# Side-chain swaps in a nanobody against a Streptomyces recombinase

The target is a resolvase/invertase-type recombinase catalytic domain-containing protein from Streptomyces.

Target sequence, possibly a single domain: MRRRKLTFGLYADAEGLARVRSLVEDAVASGGARITTMSERPAADAYDFLAAQWAVEHPGQSSGARQPIELRVRLLCSLRTRRSLRKAVIEALCPEGTAPHTCHVPWSAA

Starting nanobody (VHH), numbered sequentially like the target: DVQLVESGGGLVQAGGSLRLSCAASGFTLSNDIMYWGRQAPGKGREWVSGIYIGTGRIAYASSVKGRFTISRDNAKNTLYLQMNNLKPEDTALYYCAKRVRDIESKLYWGQGTQVTVSS

Folding the sequences together gives this model.
């Protein structure tokens, strides 16, 4: 068990952010990890490309209150568990995988 | 190795035009999102125009819509940005970027090409 970090760039409004926070909590609830902190900040300079992705995927639609956000999750877990959690969150956000689709919450994960 | 190399920048008077090129190597332009971004001194990055290669969907930031046109040449593996009616506020370092929509979510970008628009 070591201190580890997951970082998600998101193009989200309050509802989209709440959904991603809940997905992280659900993934951790399956065991092997503990969230020590979960924090967010505006991150337009780091994740402006997610706004471009949204615009391309949703032609003619207003983005509403969406903004680029960095969600940082600090964990106590193994490296294997960190990889599994990251994958689980991404798969819940993007169930179509790599196929072309529209993302309600465009994301980038590290 | 994936590499993106921008060219076509320079000094131009307001109202002028430039065409930027982004030569890609180490991959074929395919099922990816590519875009042009820019960064002026003392400001954050902003996206300018994007294209989803697979479907051909295109988007522009409101500040450049009607003046800039994104396009591609798959045979040359090159992305273009035609910039017309340039304004001093368009002065920036312009870069192209590629995002692969997969589980790794990698972002690749070039070193950029400088565009300077004199009043």
């Amino acid at each position: 068990m070591r201190r580890r970090k997951l970082t998600f760039g998101l193009y989200a409004d309050a509802e989209g952010l709440a959904r991603v926070r809940s997905l992280v909590e659900d993934a951790v609830a399956s065991g092997g990890a503990r969230i020590t902190t979960m924090s967010e900040r505006p991150a337009a300079d780091a994740y402006d490309f997610l706004a471009a992705q949204w615009a391309v995927e949703h032609p003619g639609q207003s983005s509403g209150a969406r903004q680029p956000i960095e969600l940082r999750v600090r964990l106590l877990c193994s490296l294997r568990t960190r990889r599994s959690l990251r994958k689980a969150v991404i798969e819940a956000l993007c169930p179509e995988g790599t196929a072309p689709h529209t993302c309600h919450v465009p994301w980038s994960a590290a | 190795d994936v590499q993106l190399v921008e060219s076509g920048g320079g000094l131009v008077q307001a109202g002028g035009s430039l065409r930027l090129s982004c030569a890609a190597s180490g991959f074929t332009l395919s099922n990816d999102i590519m875009y042009w971004g820019r960064q002026a001194p003392g400001k954050g990055r902003e996206w300018v125009s994007g294209i989803y290669i697979g479907t051909g969907r295109i988007a522009y930031a409101s500040s450049v819509k009607g003046r800039f046109t994104i396009s591609r040449d798959n045979a040359k593996n090159t992305l273009y940005l035609q910039m017309n009616n340039l304004k001093p506020e368009d002065t920036a370092l312009y870069y192209c970027a590629k995002r692969v929509r997969d589980i790794e979510s990698k972002l690749y970008w070039g070193q950029g090409t400088q565009v300077t628009v004199s009043s």

All structures and binding effects here are computed predictions, not lab measurements.

## N31M and R57V

Together, N31M and R57V make predicted binding about the same. In CDR1, N31 only grazes target T98 and P100, and methionine grazes just P100. In CDR2, valine keeps the contact R57 has with target V56 and adds target P59. Other contacts come and go, with no apparent net benefit, so the starting design remains the parent sequence.

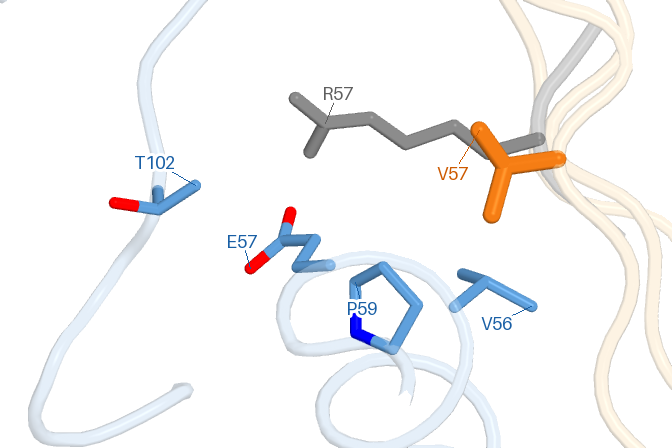
R57V beside target V56, E57 and P59, with the old side chain gray, the new one orange and target residues blue. Throughout, dashed lines are the polar contacts of just the one model drawn; only those that persist from model to model count as bonds in the text.

## Y35R and D102H

For binding to the target, Y35R with D102H is predicted to be detrimental. Y35 in CDR1 normally rests against target F49, while D102 in CDR3 just brushes target T98 and W107. The variant cannot be placed reliably on the target, so its contacts are unknown. Replacing an aromatic ring with a charge beside a phenylalanine is a plausible cost, but neither swap is tested alone.

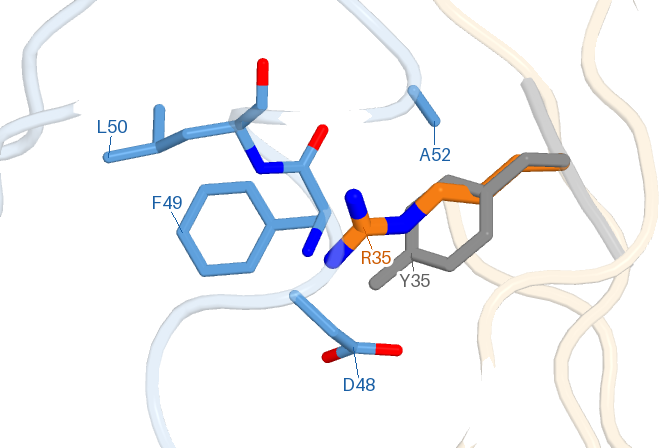
Y35R near target D48, F49 and A52, with the variant overlaid on the parent's pose.

## R101T

Relative to the parent sequence, R101T is expected to be neutral for binding. R101 in CDR3 forms a salt bridge with target E57 and hydrogen bonds with target H101, whereas threonine only skims target Q53 and G97. The contacts don't explain why that loss costs so little. The parent keeps arginine.

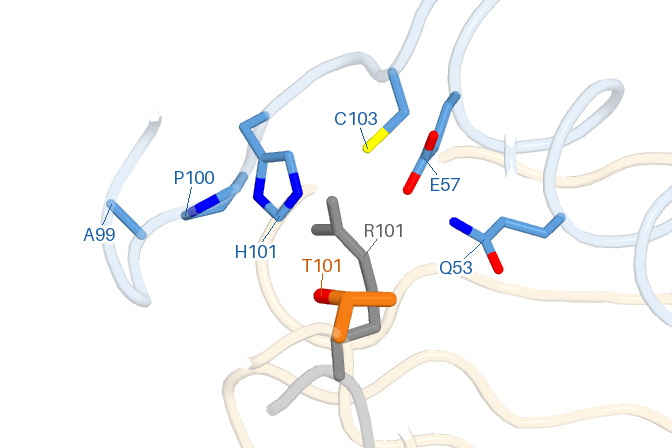
R101T among target Q53, E57, P100 and H101.

## R101Y

The R101Y variant is predicted to bind much like the parent. Tyrosine gives up the salt bridge to target E57, but still hydrogen bonds to target H101 and lays its ring against that residue and target W107. Aromatic packing may make up for the missing charge pair. The swap is not carried forward.

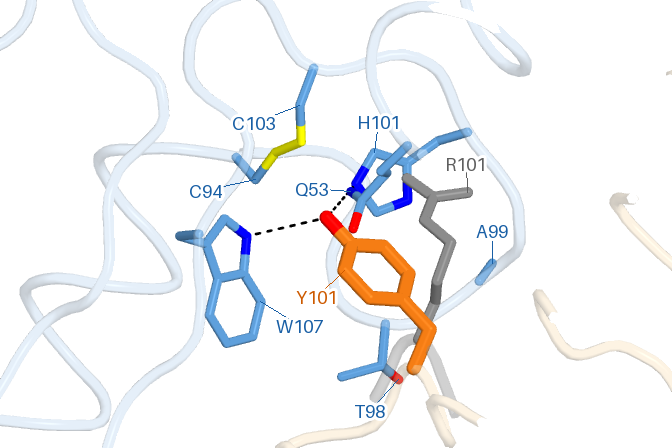
R101Y beside target Q53, H101 and W107.

## A59L and D102S

A59L with D102S makes predicted binding weaker. A59 in CDR2 sits against target A55 and V56 on a helix, and binder D102 has little contact to lose. No dependable bound structure emerges. Leucine may be too bulky where a methyl group already meets the helix, though the serine could also be responsible.

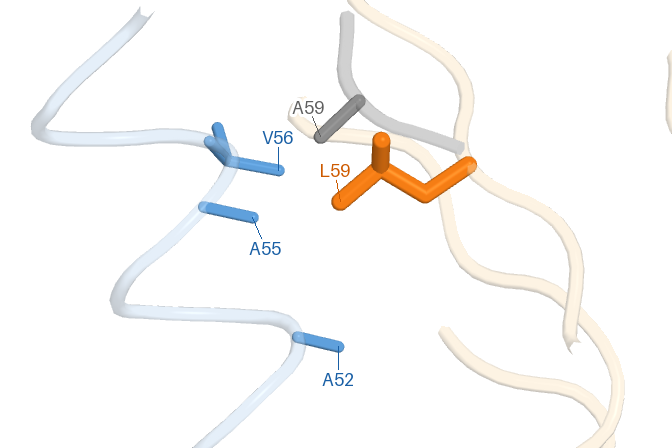
A59L next to target A52, A55 and V56.

## R101Y and S105T

For binding to the target, R101Y with S105T is computed to be neutral. The tyrosine again lies against target H101 and W107, this time without its hydrogen bond. Further along CDR3, threonine meets target W107 just as S105 does, so its extra methyl seems to add little. The parent is still the starting design.

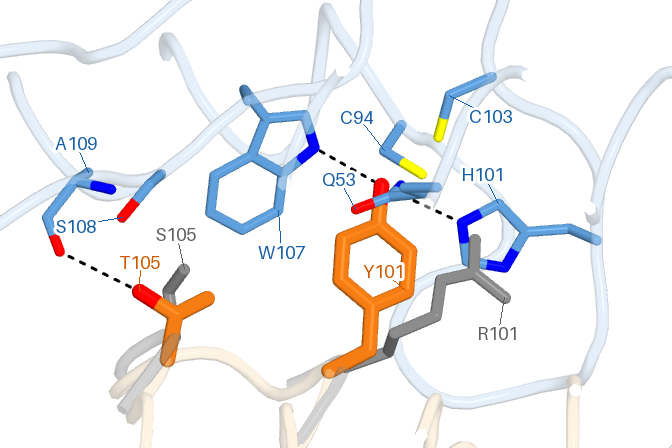
R101Y and S105T with target H101, W107 and S108.

## G50I

Compared with the parent, G50I is expected to be highly beneficial for binding. With no side chain, G50 in CDR2 hardly reaches target V56. Isoleucine nestles against both A52 and V56, one turn apart on the target helix, and probably fills a gap with nonpolar surface.

Elsewhere, binder Y52 gains a hydrogen bond to target E57, and the backbone of binder S105 gains one to target S108, while binder I33, R101 and I103 lose some contact. This variant becomes the parent sequence.

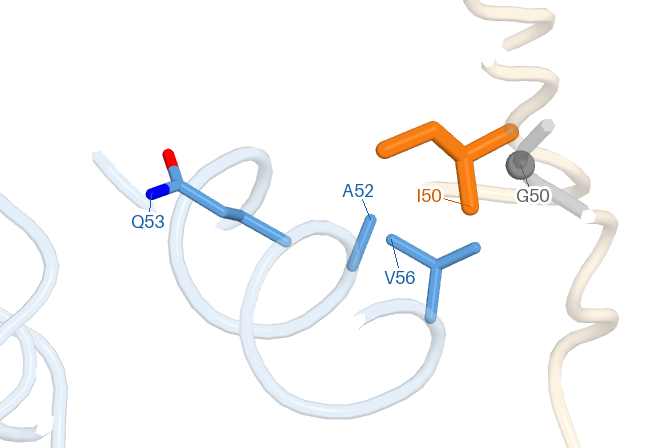
G50I facing target A52, Q53 and V56.

## R99W

The R99W variant is predicted to bind better. In the parent, R99 in CDR3 leans on target F49 and hydrogen bonds to the backbone of target W107. Tryptophan keeps the F49 contact and bonds to target Q53 instead. An indole plausibly suits this spot because it offers both a broad aromatic face and an NH donor.

Target D48 also picks up a hydrogen bond from binder Y35 and a salt bridge from framework R45, so part of the gain may be indirect. R99W joins G50I in the parent sequence.

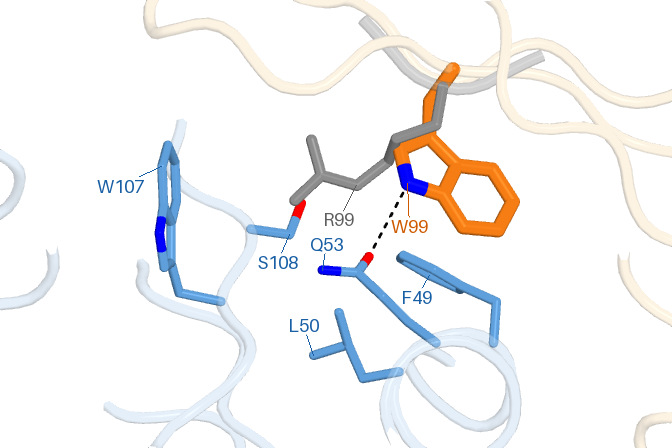
R99W among target F49, Q53 and W107.

## I50L and W99F

I50L with W99F makes modelled binding much weaker. Leucine reaches the same target residues as isoleucine: A52, Q53 and V56. Phenylalanine touches target F49 and Q53 but cannot donate the hydrogen bond to Q53, and framework W109 loses contact with F49. Both swaps look conservative, yet ring size, the indole NH or side-chain branching could each matter, and this pair cannot separate them.

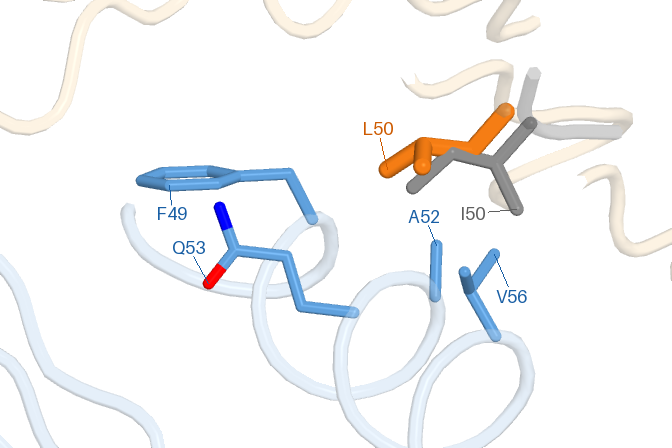
I50L beside target F49, A52, Q53 and V56.

## Y35F

For binding to the target, Y35F is predicted to be detrimental. The ring stays against target F49, but removing the hydroxyl removes the hydrogen bond to target D48. The salt bridge from binder R45 to D48 goes too, as does the bond from binder W99 to target Q53. The hydroxyl therefore seems to help organize polar contacts beyond its own.

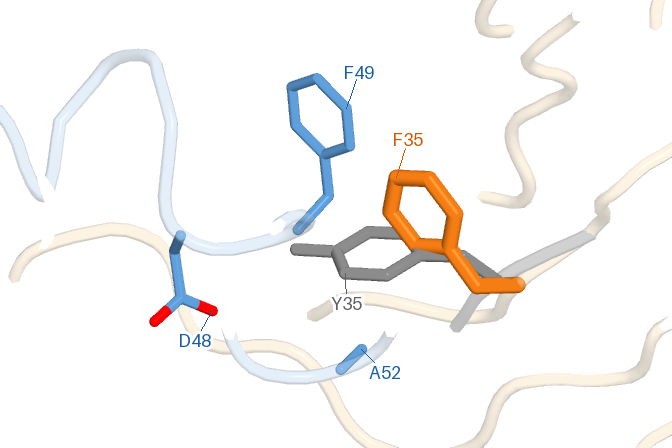
Y35F next to target D48, F49 and A52.

## R101Y and D102N

Relative to the parent, R101Y with D102N is expected to hurt binding. Tyrosine trades the salt bridge for hydrogen bonds to target Q53 and E57 and lies along target T98, A99 and P100. Asparagine touches target T98 just as aspartate does.

Meanwhile, binder R45 loses its salt bridge to target D48, and binder I50 and W99 lose interactions with target Q53. These losses may outweigh the new contacts. Since R101Y is neutral in the starting design, either D102N or the changed parent could account for the difference.

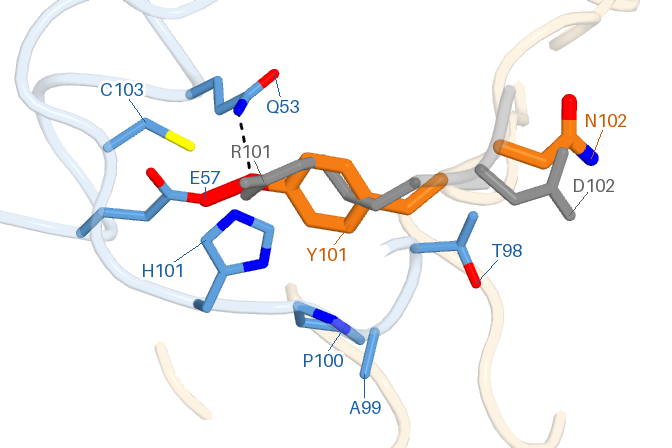
R101Y and D102N near target Q53, E57, T98 and P100.

## R101S

The R101S variant is computed to bind far worse. Arginine's links to target E57 and H101 would be hard for a short, uncharged serine to replace, and the variant settles into no trustworthy binding arrangement. However, the similarly small threonine is tolerated in the starting design. Reliance on this arginine may thus depend on the rest of the interface.

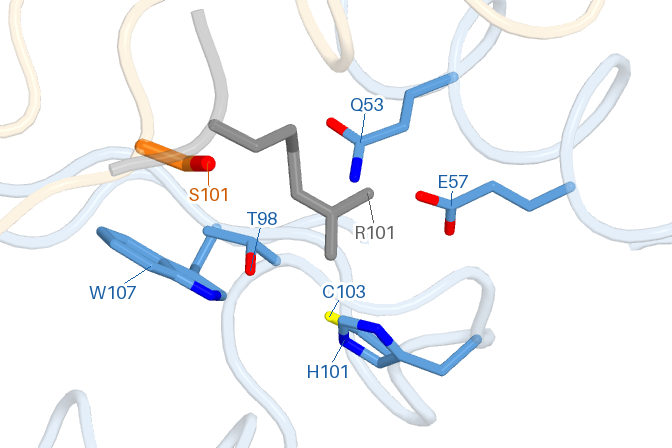
R101S with target Q53, E57, H101 and W107.

## I50G

I50G makes predicted binding weaker. Going back to glycine removes the packing against target A52, Q53 and V56, leaving only a glancing touch on V56. Binder Y52, I103 and W109 also lose interactions with target E57, I90 and F49, respectively. The reversal supports the idea that filling this space helps seat the wider interface.

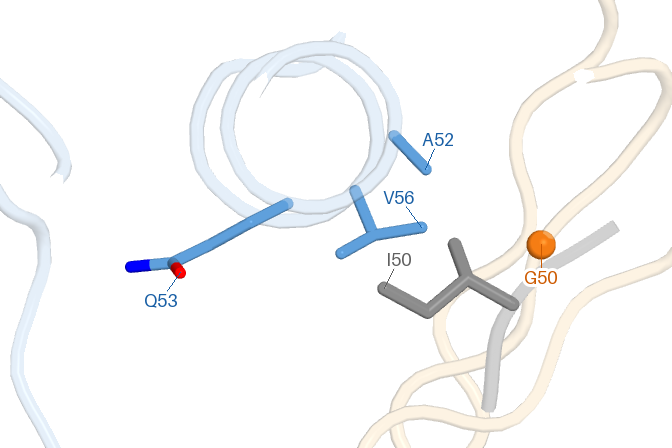
I50G opposite target A52, Q53 and V56.

## I33T

For modelled binding to the target, I33T is detrimental. I33 in CDR1 only brushes target Q53, and threonine makes no lasting contact at all. Despite some gains elsewhere, the hydrogen bonds from binder Y35 to target D48 and from binder W99 to target Q53 disappear. Isoleucine may matter mainly by supporting its neighbors, which a smaller, more polar residue would do less well.

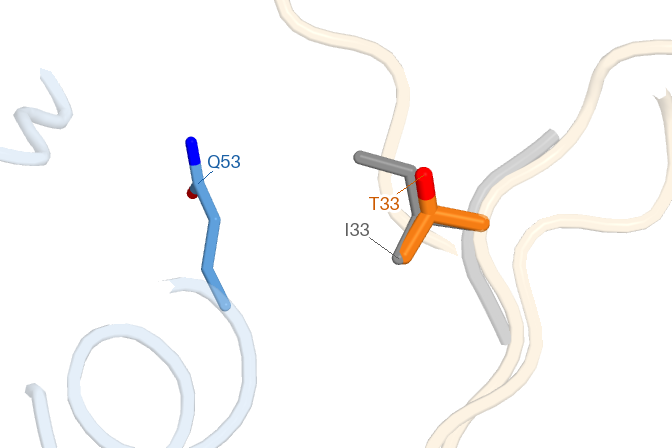
I33T near target Q53.

## I33H

Against the parent sequence, I33H is expected to be detrimental to binding. Histidine makes more direct contact than isoleucine, pressing on target Q53 and hydrogen bonding to target E57. But binder I50 loses Q53 and binder Y52 loses E57, so histidine appears to take over partners that were already engaged. The parent still carries only G50I and R99W.

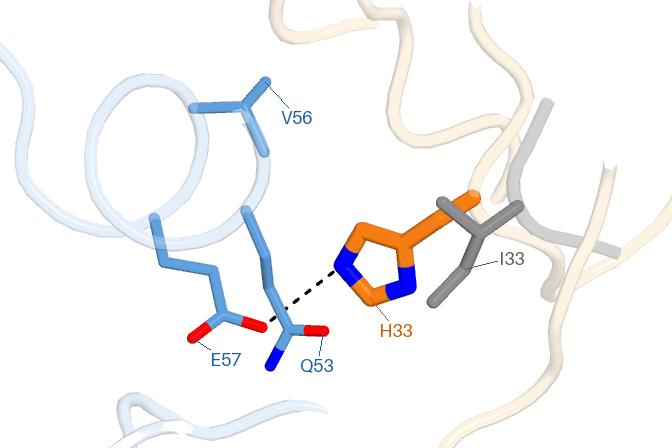
I33H beside target Q53, V56 and E57.

## Y52L and L107M

The variant with Y52L and L107M is predicted to bind better. In CDR2, leucine keeps tyrosine's contact with target V56 but gives up its packing and hydrogen bond with target E57. In CDR3, methionine sits against target F49 as L107 does.

The added contacts lie elsewhere: binder I33 and R101 close in on target Q53, and the backbone of binder E104 bonds to target R86. A smaller residue at 52 or a more flexible one at 107 may let the loops settle, but neither can be credited alone. Both enter the parent sequence.

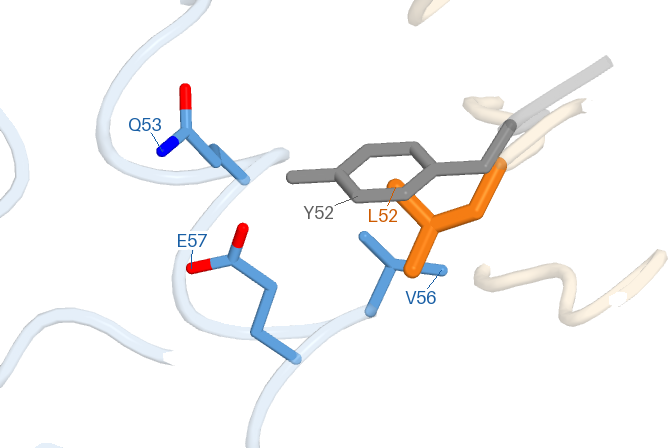
Y52L next to target Q53, V56 and E57.

## Y35A and S105T

Y35A with S105T makes computed binding much weaker. Alanine loses tyrosine's hold on target D48 and F49, and framework R45 and W47 lose contacts around target A46 and D48. Threonine touches target F49 and S108 in place of serine's hydrogen bond to the backbone of target A109.

Y35A is the likelier cause, since even Y35F hurts and S105T appears earlier in a neutral pair. Still, binder S105 has different contacts in this parent, so its swap may contribute.

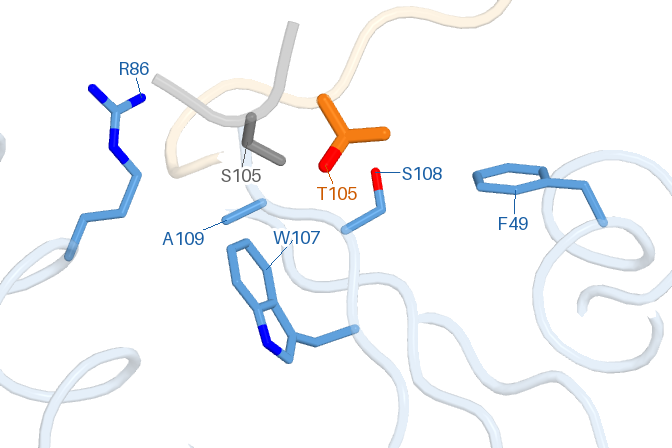
S105T among target F49, S108 and A109.

## R57S

For binding to the target, R57S is predicted to be neutral. Arginine lies across target V56 and P59, while serine scarcely reaches V56. Along with the neutral pair containing R57V, this suggests that binder position 57 contributes little. The parent keeps arginine.

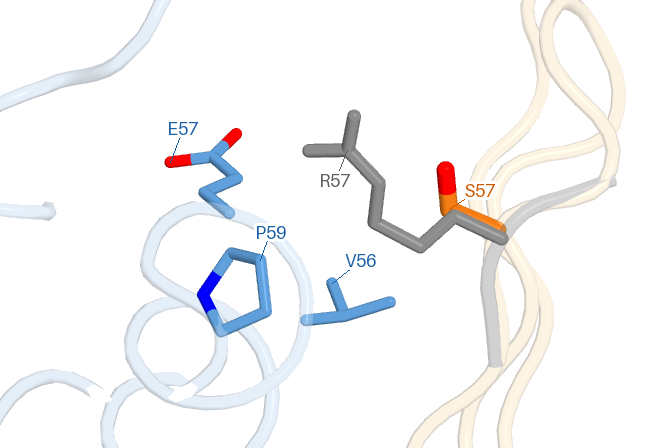
R57S near target V56, E57 and P59.

## I50G and W99F

Relative to the parent, I50G with W99F is expected to be highly detrimental to binding. Glycine gives up nearly all of isoleucine's contact with the target helix. Phenylalanine touches target F49 and S108 but lacks the bond to target Q53, and binder Y35 lets go of target D48. The drop exceeds that for I50G alone, hinting that W99F adds a cost, although the parents differ. Neither swap is kept.

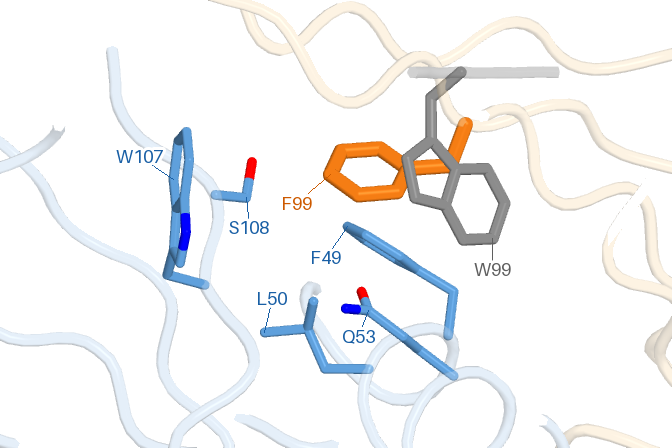
W99F beside target F49, Q53 and S108.

## The design with G50I, Y52L, R99W and L107M

The best design overall carries these four swaps. It is predicted to bind far better than the starting nanobody, and its interface is modelled with confidence.

Final sequence: DVQLVESGGGLVQAGGSLRLSCAASGFTLSNDIMYWGRQAPGKGREWVSIILIGTGRIAYASSVKGRFTISRDNAKNTLYLQMNNLKPEDTALYYCAKWVRDIESKMYWGQGTQVTVSS

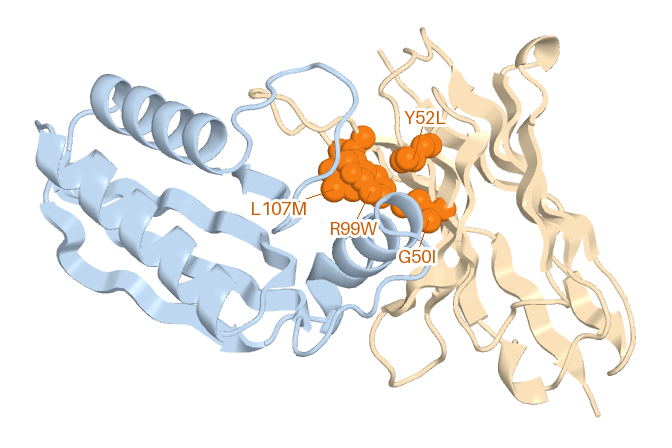
The whole final complex, with the target pale blue, the binder pale orange and side chains that differ from the start as orange spheres.

## What this target wants from a binder

The predictions favor close nonpolar coverage of the target helix around A52, A55 and V56. Isoleucine at binder position 50 gives the clearest single gain, with binder W47, L52 and A59 covering the same face.

Around target F49, they favor aromatic side chains that can also hydrogen bond: binder Y35 reaching target D48, and binder W99 reaching target Q53. Binder M107 and W109 add packing against F49, while R45 and the W47 backbone in the framework engage D48.

In CDR3, arginine is the safest choice at 101, opposite target E57, although the starting design tolerates threonine or tyrosine there. The same loop holds target R86 through the backbone of binder I103 and E104. Binder position 33 does better with isoleucine than with either polar replacement, while 57 is permissive.

The predictions argue against emptying binder position 50, removing the hydroxyl at 35 or putting serine at 101. Phenylalanine at 99, leucine at 50 or 59, and alanine or arginine at 35 also look unfavorable, though only on the evidence of paired swaps. Overall, they favor side chains that fill open space while leaving neighboring contacts to target D48 and Q53 intact.